Stepwise changes to a minibinder against a TerB family protein

The target is a TerB family tellurite resistance protein from an unclassified Butyrivibrio, or possibly one domain of it.

Target sequence: MFLHLLKENEKEAFIDLARLAAACNGSVSEEEEITIEQYCAEMGIPLPMSHAHTLEGVLACFQDSDIRSRKIVVFEIIGLIFADGDFDEKESQFIEMIANALGISIHQVQEMLELTGRYLHVLNDILCVIEDDQFE

Starting binder sequence: GPGQSPEEWFLRIQREANEETYEERKRNGEEYSAEVLIRFMIRFIEKFVAEVGKFSGEERKRLIRLFQQVMARLLLTLISFLLL

Co-folded model of the target and the binder:
């Protein structure tokens, strides 16, 4: 939604971060690959080459980022993880680690998680209404 | 080509549309903008429509749902371009 507002130097770092988030439970799903490619389209960049990065190294790219960019990054990573359908303890710890490094409070993360969950629930309900009318 | 899984095919055409749009923008010396994103969306629609009919009814329904999800997200991005 708001990835186009990231600075140019933040865009590739975000893809690196998204790749790490997607691999959190092992392998990256095809749905997650599609989402990452969509991020590239939203930012107007080709898919960057994958590099061996540590989480600490990727997060260092955001050390001078403004608060808006940091919130966008956390919000987008939450959405990526929710697209997987499950939200386990490992993924929760990963989000908390990223948010802490970016100076986003636990209270703000909880609000972002709740908002993302409500948004996706409403979107799913709308889709179900659209698909349910074929026999009526 | 479509000899891959449906999702692998979807990802390939998505990537092709994005790369072609990026190369065009760079060739023309353009900055990224809502108009450039619209050109990506049109390319992706053209590629999707050209080949999606080759998939089975159930696979095609799944691909259409996935396409709708991607396009809905990009429409929100277009709205944010226009408002901000």
């Amino acid at each position: 939604m708001f990835l186009h507002l990231l600075k140019e130097n933040e865009k590739e770092a975000f893809i690196d971060l998204a790749r790490l988030a997607a691999a959190c439970n092992g392998s990256v799903s095809e749905e997650e690959e599609i989402t990452i490619e969509q991020y590239c389209a939203e930012m107007g960049i080709p898919l960057p080459m994958s590099h061996a990065h540590t989480l600490e190294g990727v997060l260092a790219c955001f050390q001078d980022s403004d608060i808006r960019s940091r919130k966008i990054v956390v919000f987008e990573i939450i959405g990526l993880i929710f697209a997987d359908g499950d939200f386990d303890e490992k993924e929760s710890q990963f989000i908390e680690m990223i948010a802490n490094a970016l100076g986003i409070s636990i209270h703000q993360v909880q609000e972002m998680l709740e908002l993302t969950g409500r948004y996706l629930h409403v979107l799913n309900d709308i889709l179900c209404v659209i698909e349910d009318d074929q026999f009526e | 080509g479509p000899g891959q899984s449906p999702e692998e095919w979807f990802l390939r055409i998505q990537r092709e549309a994005n790369e072609e749009t990026y190369e065009e923008r760079k060739r023309n010396g353009e900055e990224y903008s809502a108009e450039v994103l619209i050109r990506f969306m049109i390319r992706f629609i053209e590629k999707f429509v050209a080949e999606v009919g080759k998939f089975s009814g159930e696979e095609r329904k799944r691909l259409i749902r996935l396409f709708q999800q991607v396009m809905a997200r990009l429409l929100l991005t277009l709205i944010s371009f226009l408002l901000l």

All structures and binding outcomes described here are computed predictions, not measurements.

In step 1, the Y32R and L84Y changes are predicted to hurt binding. The binder's loop residue Y32 hydrogen-bonds to the backbone of target A41 and E42. Arginine bonds to the M43 backbone instead and forms a salt bridge with target E8, but sits near the like charge of target K11. Binder T77 also loses its hydrogen bond to target E42. Terminal Y84 keeps leucine's contacts with target F2 and L5, so position 32 seems the likelier cause.

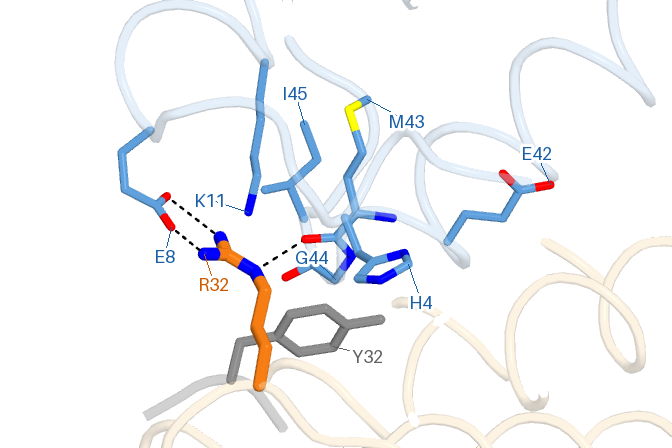
Y32R near target E8, K11 and E42 to G44, with the old side chain gray, the new one orange and target residues blue. Throughout, dashed lines are the polar contacts of just the one model drawn; only those that persist from model to model count as bonds in the text.

The thing to know about step 2, E8K with Y32H, is that it strengthens the predicted interaction. In the binder's first helix, lysine replaces a glutamate lying close to target E30, plausibly relieving repulsion. H32 stays against target M43 and G44 and hydrogen-bonds to the backbone of E42 and G44. Either change could be responsible, and both are carried forward.

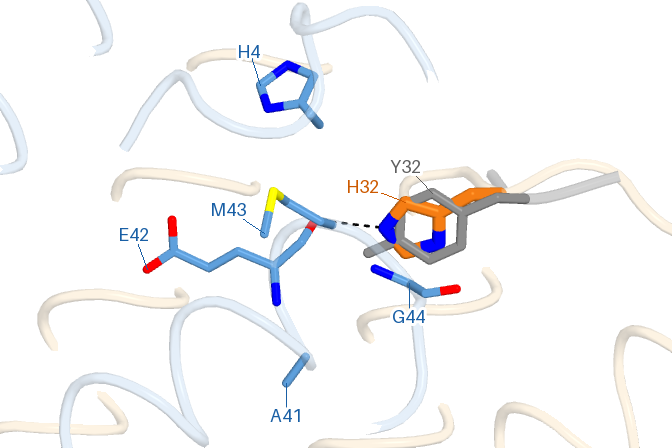
Y32H beside target A41 to G44.

Should L11M, R25Y and F81Y be adopted in step 3, the target is expected to be held more weakly. Binder M11 covers target E33, I34 and E37 as leucine does, and Y81 still meets target H4. The clearest loss is at the end of the first helix, where R25 hydrogen-bonds to the target's G44 backbone and tyrosine finds no lasting partner. That may explain the decline, and the changes are dropped.

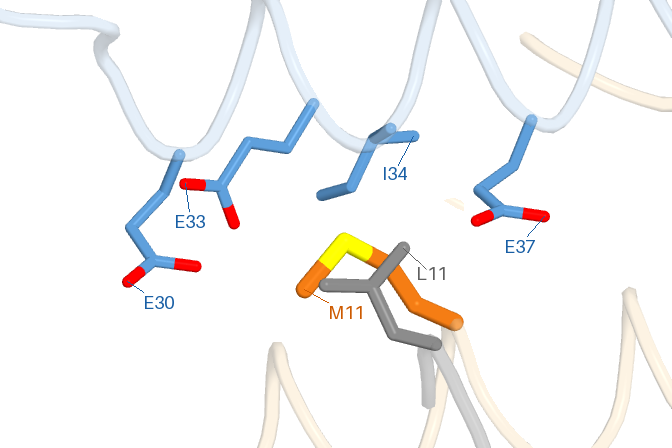
L11M among target E30, E33, I34 and E37.

Per the model, N18F, H32M and R73W in step 4 probably do not alter affinity. Binder F18 spreads over target A41 and G44 to P46 but gives up asparagine's bond to the I45 backbone, while M32 touches only G44. In the third helix, W73 exchanges salt bridges with target E42 and E76 for a hydrogen bond to E42 and contact with Y119. Added nonpolar contact may offset the polar losses. The set is not retained.

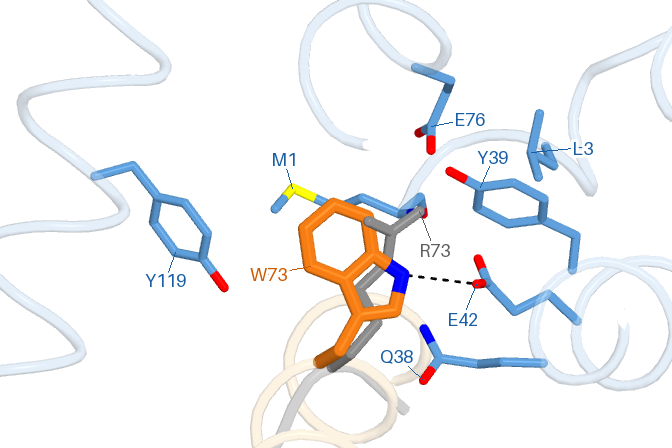
R73W among target M1, Q38, E42, E76 and Y119.

Given Q14I, R73A and F81M, the step 5 variant is expected to bind about as well as the best design so far. Binder I14 loses glutamine's bond to the target's I34 backbone, A73 only grazes target Q38, and M81 stays on target H4. Binder N18 shifts its bonding from the backbone of target I45 to that of E37 and A41. The R73 salt bridges appear dispensable here, but nothing is carried forward.

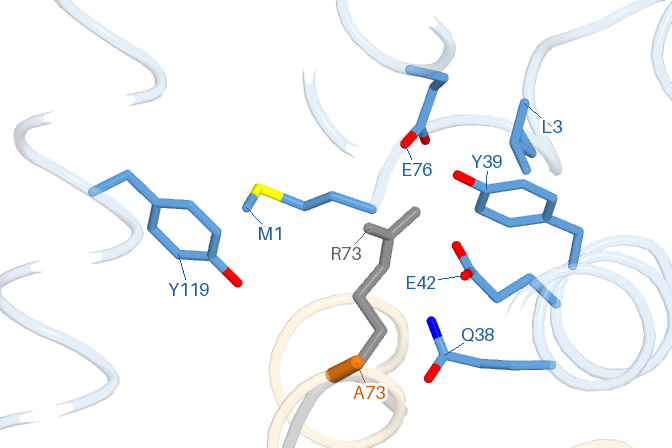
R73A with target M1, Q38, E42 and E76.

In step 6, the Q14L, L74Q and F81Y changes are predicted to be neutral for binding, and are set aside. Binder L14 rests on target E37 without the bond to I34, and Q74 only brushes target Q38 and E42, where leucine lies against E42. Y81 again meets target H4, and its tolerance here makes it a less likely cause of the step 3 result.

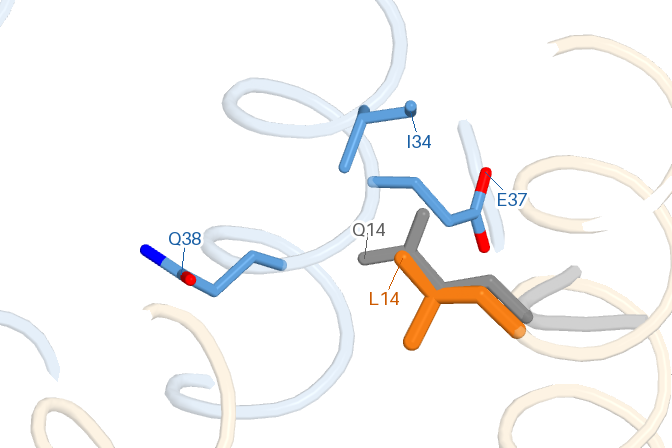
Q14L beside target I34, E37 and Q38.

The thing to know about K8E, Q14M and H32F in step 7 is that they leave the predicted interaction much as it is. The binder's restored E8 has no persistent contact, and M14 lies against target I34 and E37. F32 covers target E42 to G44 without hydrogen bonds, suggesting that a ring lying along this backbone can suffice. The changes are not kept.

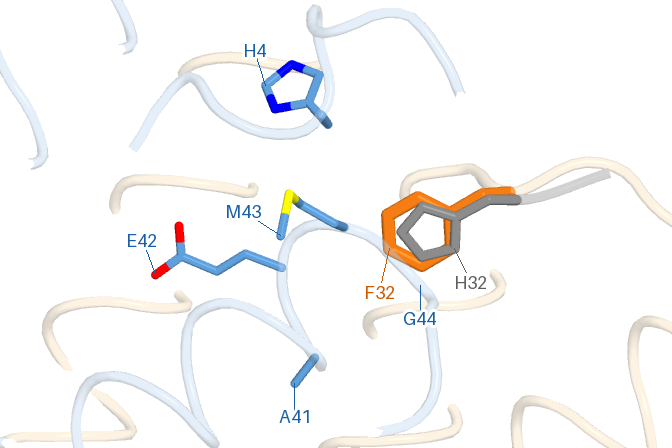
H32F beside target A41 to G44.

Should Y22F, F40L and S80D be adopted in step 8, the modelled hold on the target weakens, so they are discarded. Binder F22 still meets target I45 and P46, and L40 still meets A41. Near the end of the third helix, however, S80 hydrogen-bonds to target H4 and the M1 backbone, and aspartate does neither. Losing the hydroxyl, a hydrogen-bond donor, is a plausible cause, though it is not tested alone.

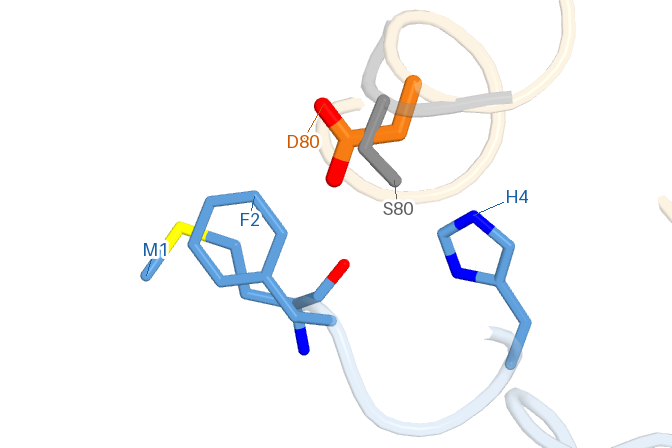
S80D beside target M1, F2 and H4.

Per the model, R15K, R65K and Q69N in step 9 probably leave affinity unchanged. Binder K15 touches target E37 without arginine's salt bridge, K65 loses the salt bridge to target E131, and N69 remains at the fringe near target L127. These ion pairs seem to contribute little, perhaps because water competes for them. The best design so far stands.

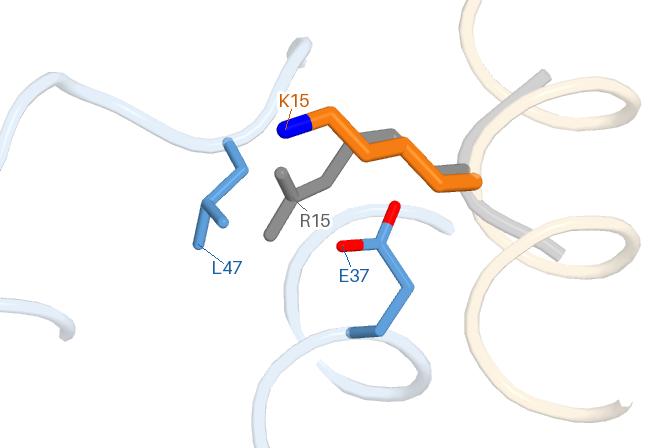
R15K with target E37 and L47.

Given S5N, R15L and Q68E, the step 10 variant is expected to match the best design so far in binding, and does not replace it. Binder N5 preserves serine's hydrogen bond to target E30, and E68 loses only a faint contact with target E131. L15 gives up the salt bridge to target E37 but reaches L47, again suggesting that this position needs no charge.

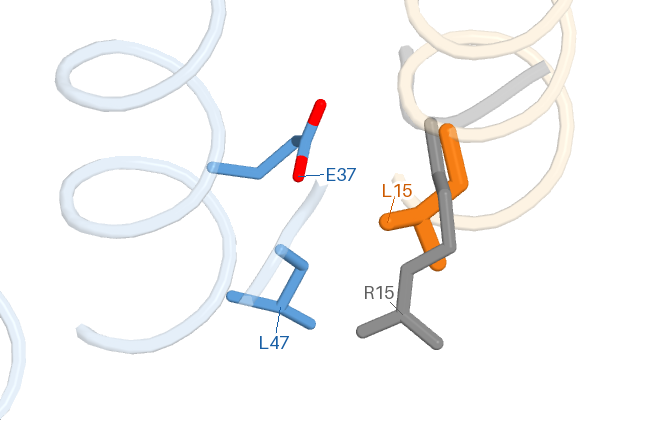
R15L with target E37 and L47.

In step 11, the L11H and H32F changes are neutral for predicted binding. Binder H11 keeps leucine's contacts and adds hydrogen bonds to target E30 and E37, while binder S5 loses its bond to E30. F32 again lies along target E42 to G44. The new bonds bring no net gain, and neither change is retained.

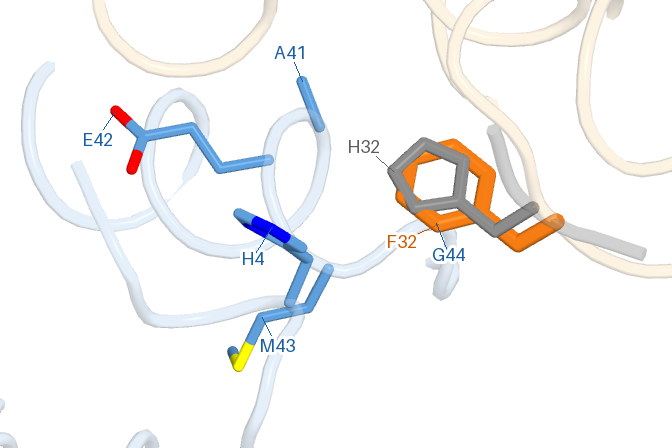
H32F next to target E42, M43 and G44.

The thing to know about Q68G and L76H in step 12 is that they leave the computed interaction essentially alone. Binder G68 gives up only a glancing contact with target E131. H76, in the third helix, sits against target M1 and Y119 like leucine and adds a hydrogen bond to Y119, so this site appears to accept a polar ring. The pair is not carried forward.

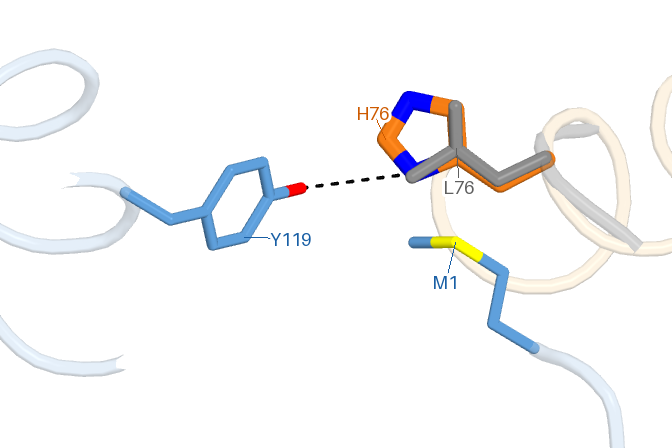
L76H beside target M1 and Y119.

Should H32K and L66F be adopted in step 13, the target is predicted to be held less tightly. Binder F66 makes fuller contact with target E31 and I34, but K32 loses histidine's hold on target E42 to G44, and binder S80 loses its bond to target H4. Together with step 1, this suggests that a long, positively charged side chain suits position 32 poorly. Both changes are dropped.

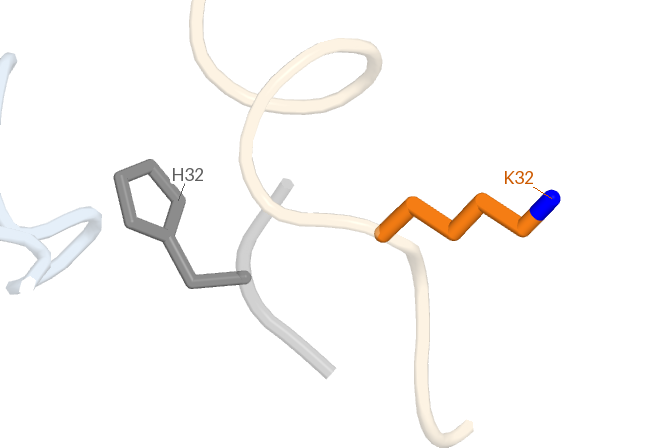
H32K, with the old binder laid onto the new pose and no target residue close enough to be drawn.

Per the model, L37P and F81L in step 14 probably lower affinity greatly, and are rejected. The variant cannot be placed reliably on the target, so its contacts offer no explanation. Beforehand, binder F81 lies against target H4, and L37 only skims target A41 and E42. Proline lacks the backbone NH that a helix needs and may disrupt the binder's second helix, though F81L cannot be excluded.

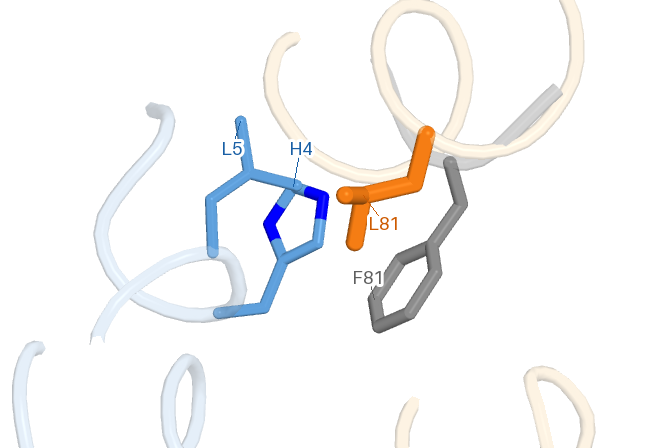
F81L near target H4 and L5, with the variant laid onto the earlier design's pose.

Given E7K and R73E, the step 15 variant is expected to equal the best design so far in binding. Binder K7 removes a like-charge approach to target E30 and forms a salt bridge with E31. E73 does the reverse, losing arginine's salt bridges and facing target E42 with a like charge, although it hydrogen-bonds to Y119. The effects may cancel, and neither change is kept.

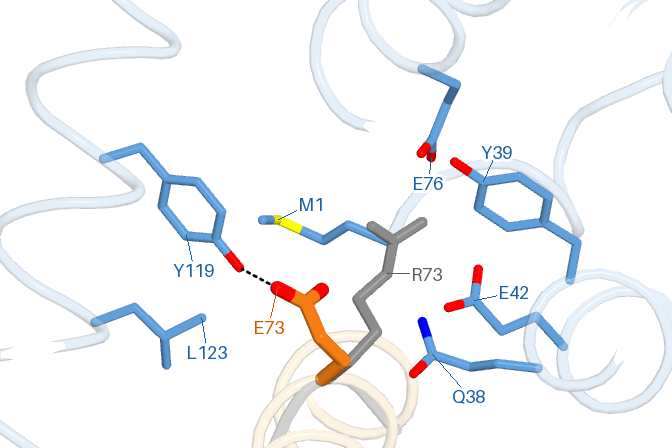
R73E among target Q38, E42, E76 and Y119.

In step 16, the L11A, R60Q and S80T changes are predicted to help binding, and are kept. Binder A11 only grazes target I34 and E37, while binder E7 gains contact with I34 and the backbone of binder V70 bonds to target Q38. The smaller side chain may let the helices settle differently. T80 retains the hydroxyl bonds to target M1 and H4, and position 60 has no lasting contact before or after. No single change can be credited.

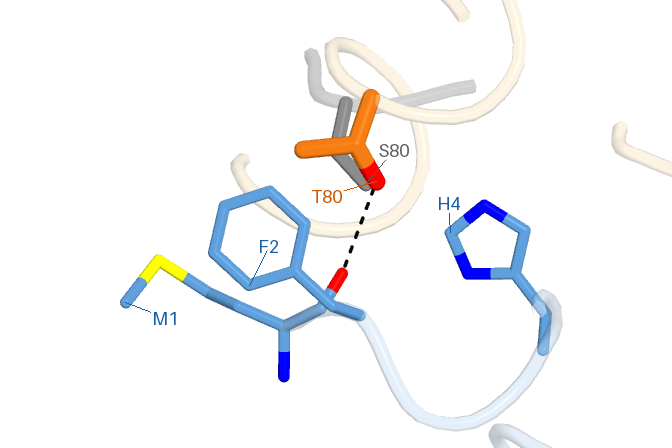
S80T beside target M1, F2 and H4.

The best design overall carries E8K, L11A, Y32H, R60Q and S80T, and is predicted to bind better than the start, with a confidently modelled interface.

Final binder sequence: GPGQSPEKWFARIQREANEETYEERKRNGEEHSAEVLIRFMIRFIEKFVAEVGKFSGEEQKRLIRLFQQVMARLLLTLITFLLL

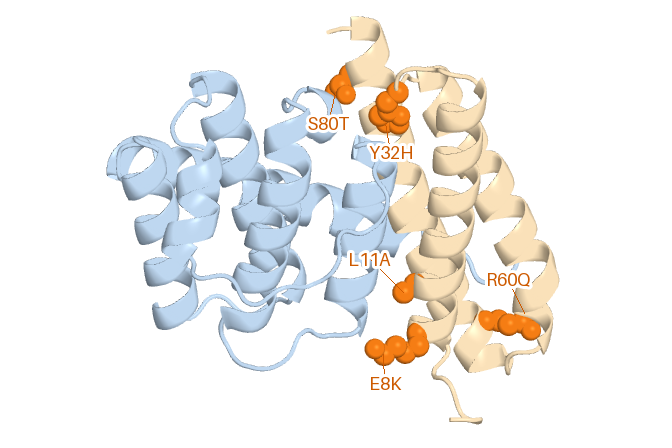
The final complex, with the target pale blue, the binder pale orange and side chains that differ from the start as orange spheres.

Although every change is tested in combination, the predictions favor a binder that holds two parts of this target. Along target A41 to P46, they favor a ring such as histidine or phenylalanine at binder position 32, with R25 bonding to the backbone and N18 and Y22 alongside. At the target's N-terminus, they favor serine or threonine at binder position 80, flanked by largely nonpolar contacts from positions 76, 81 and 84. Facing the acidic patch around target E30, lysine at binder position 8 and alanine at 11 suit the best design, while positions 14, 15 and 73 tolerate varied side chains. The predictions argue against arginine or lysine at binder position 32, tyrosine at 25, aspartate at 80 and proline within the second helix.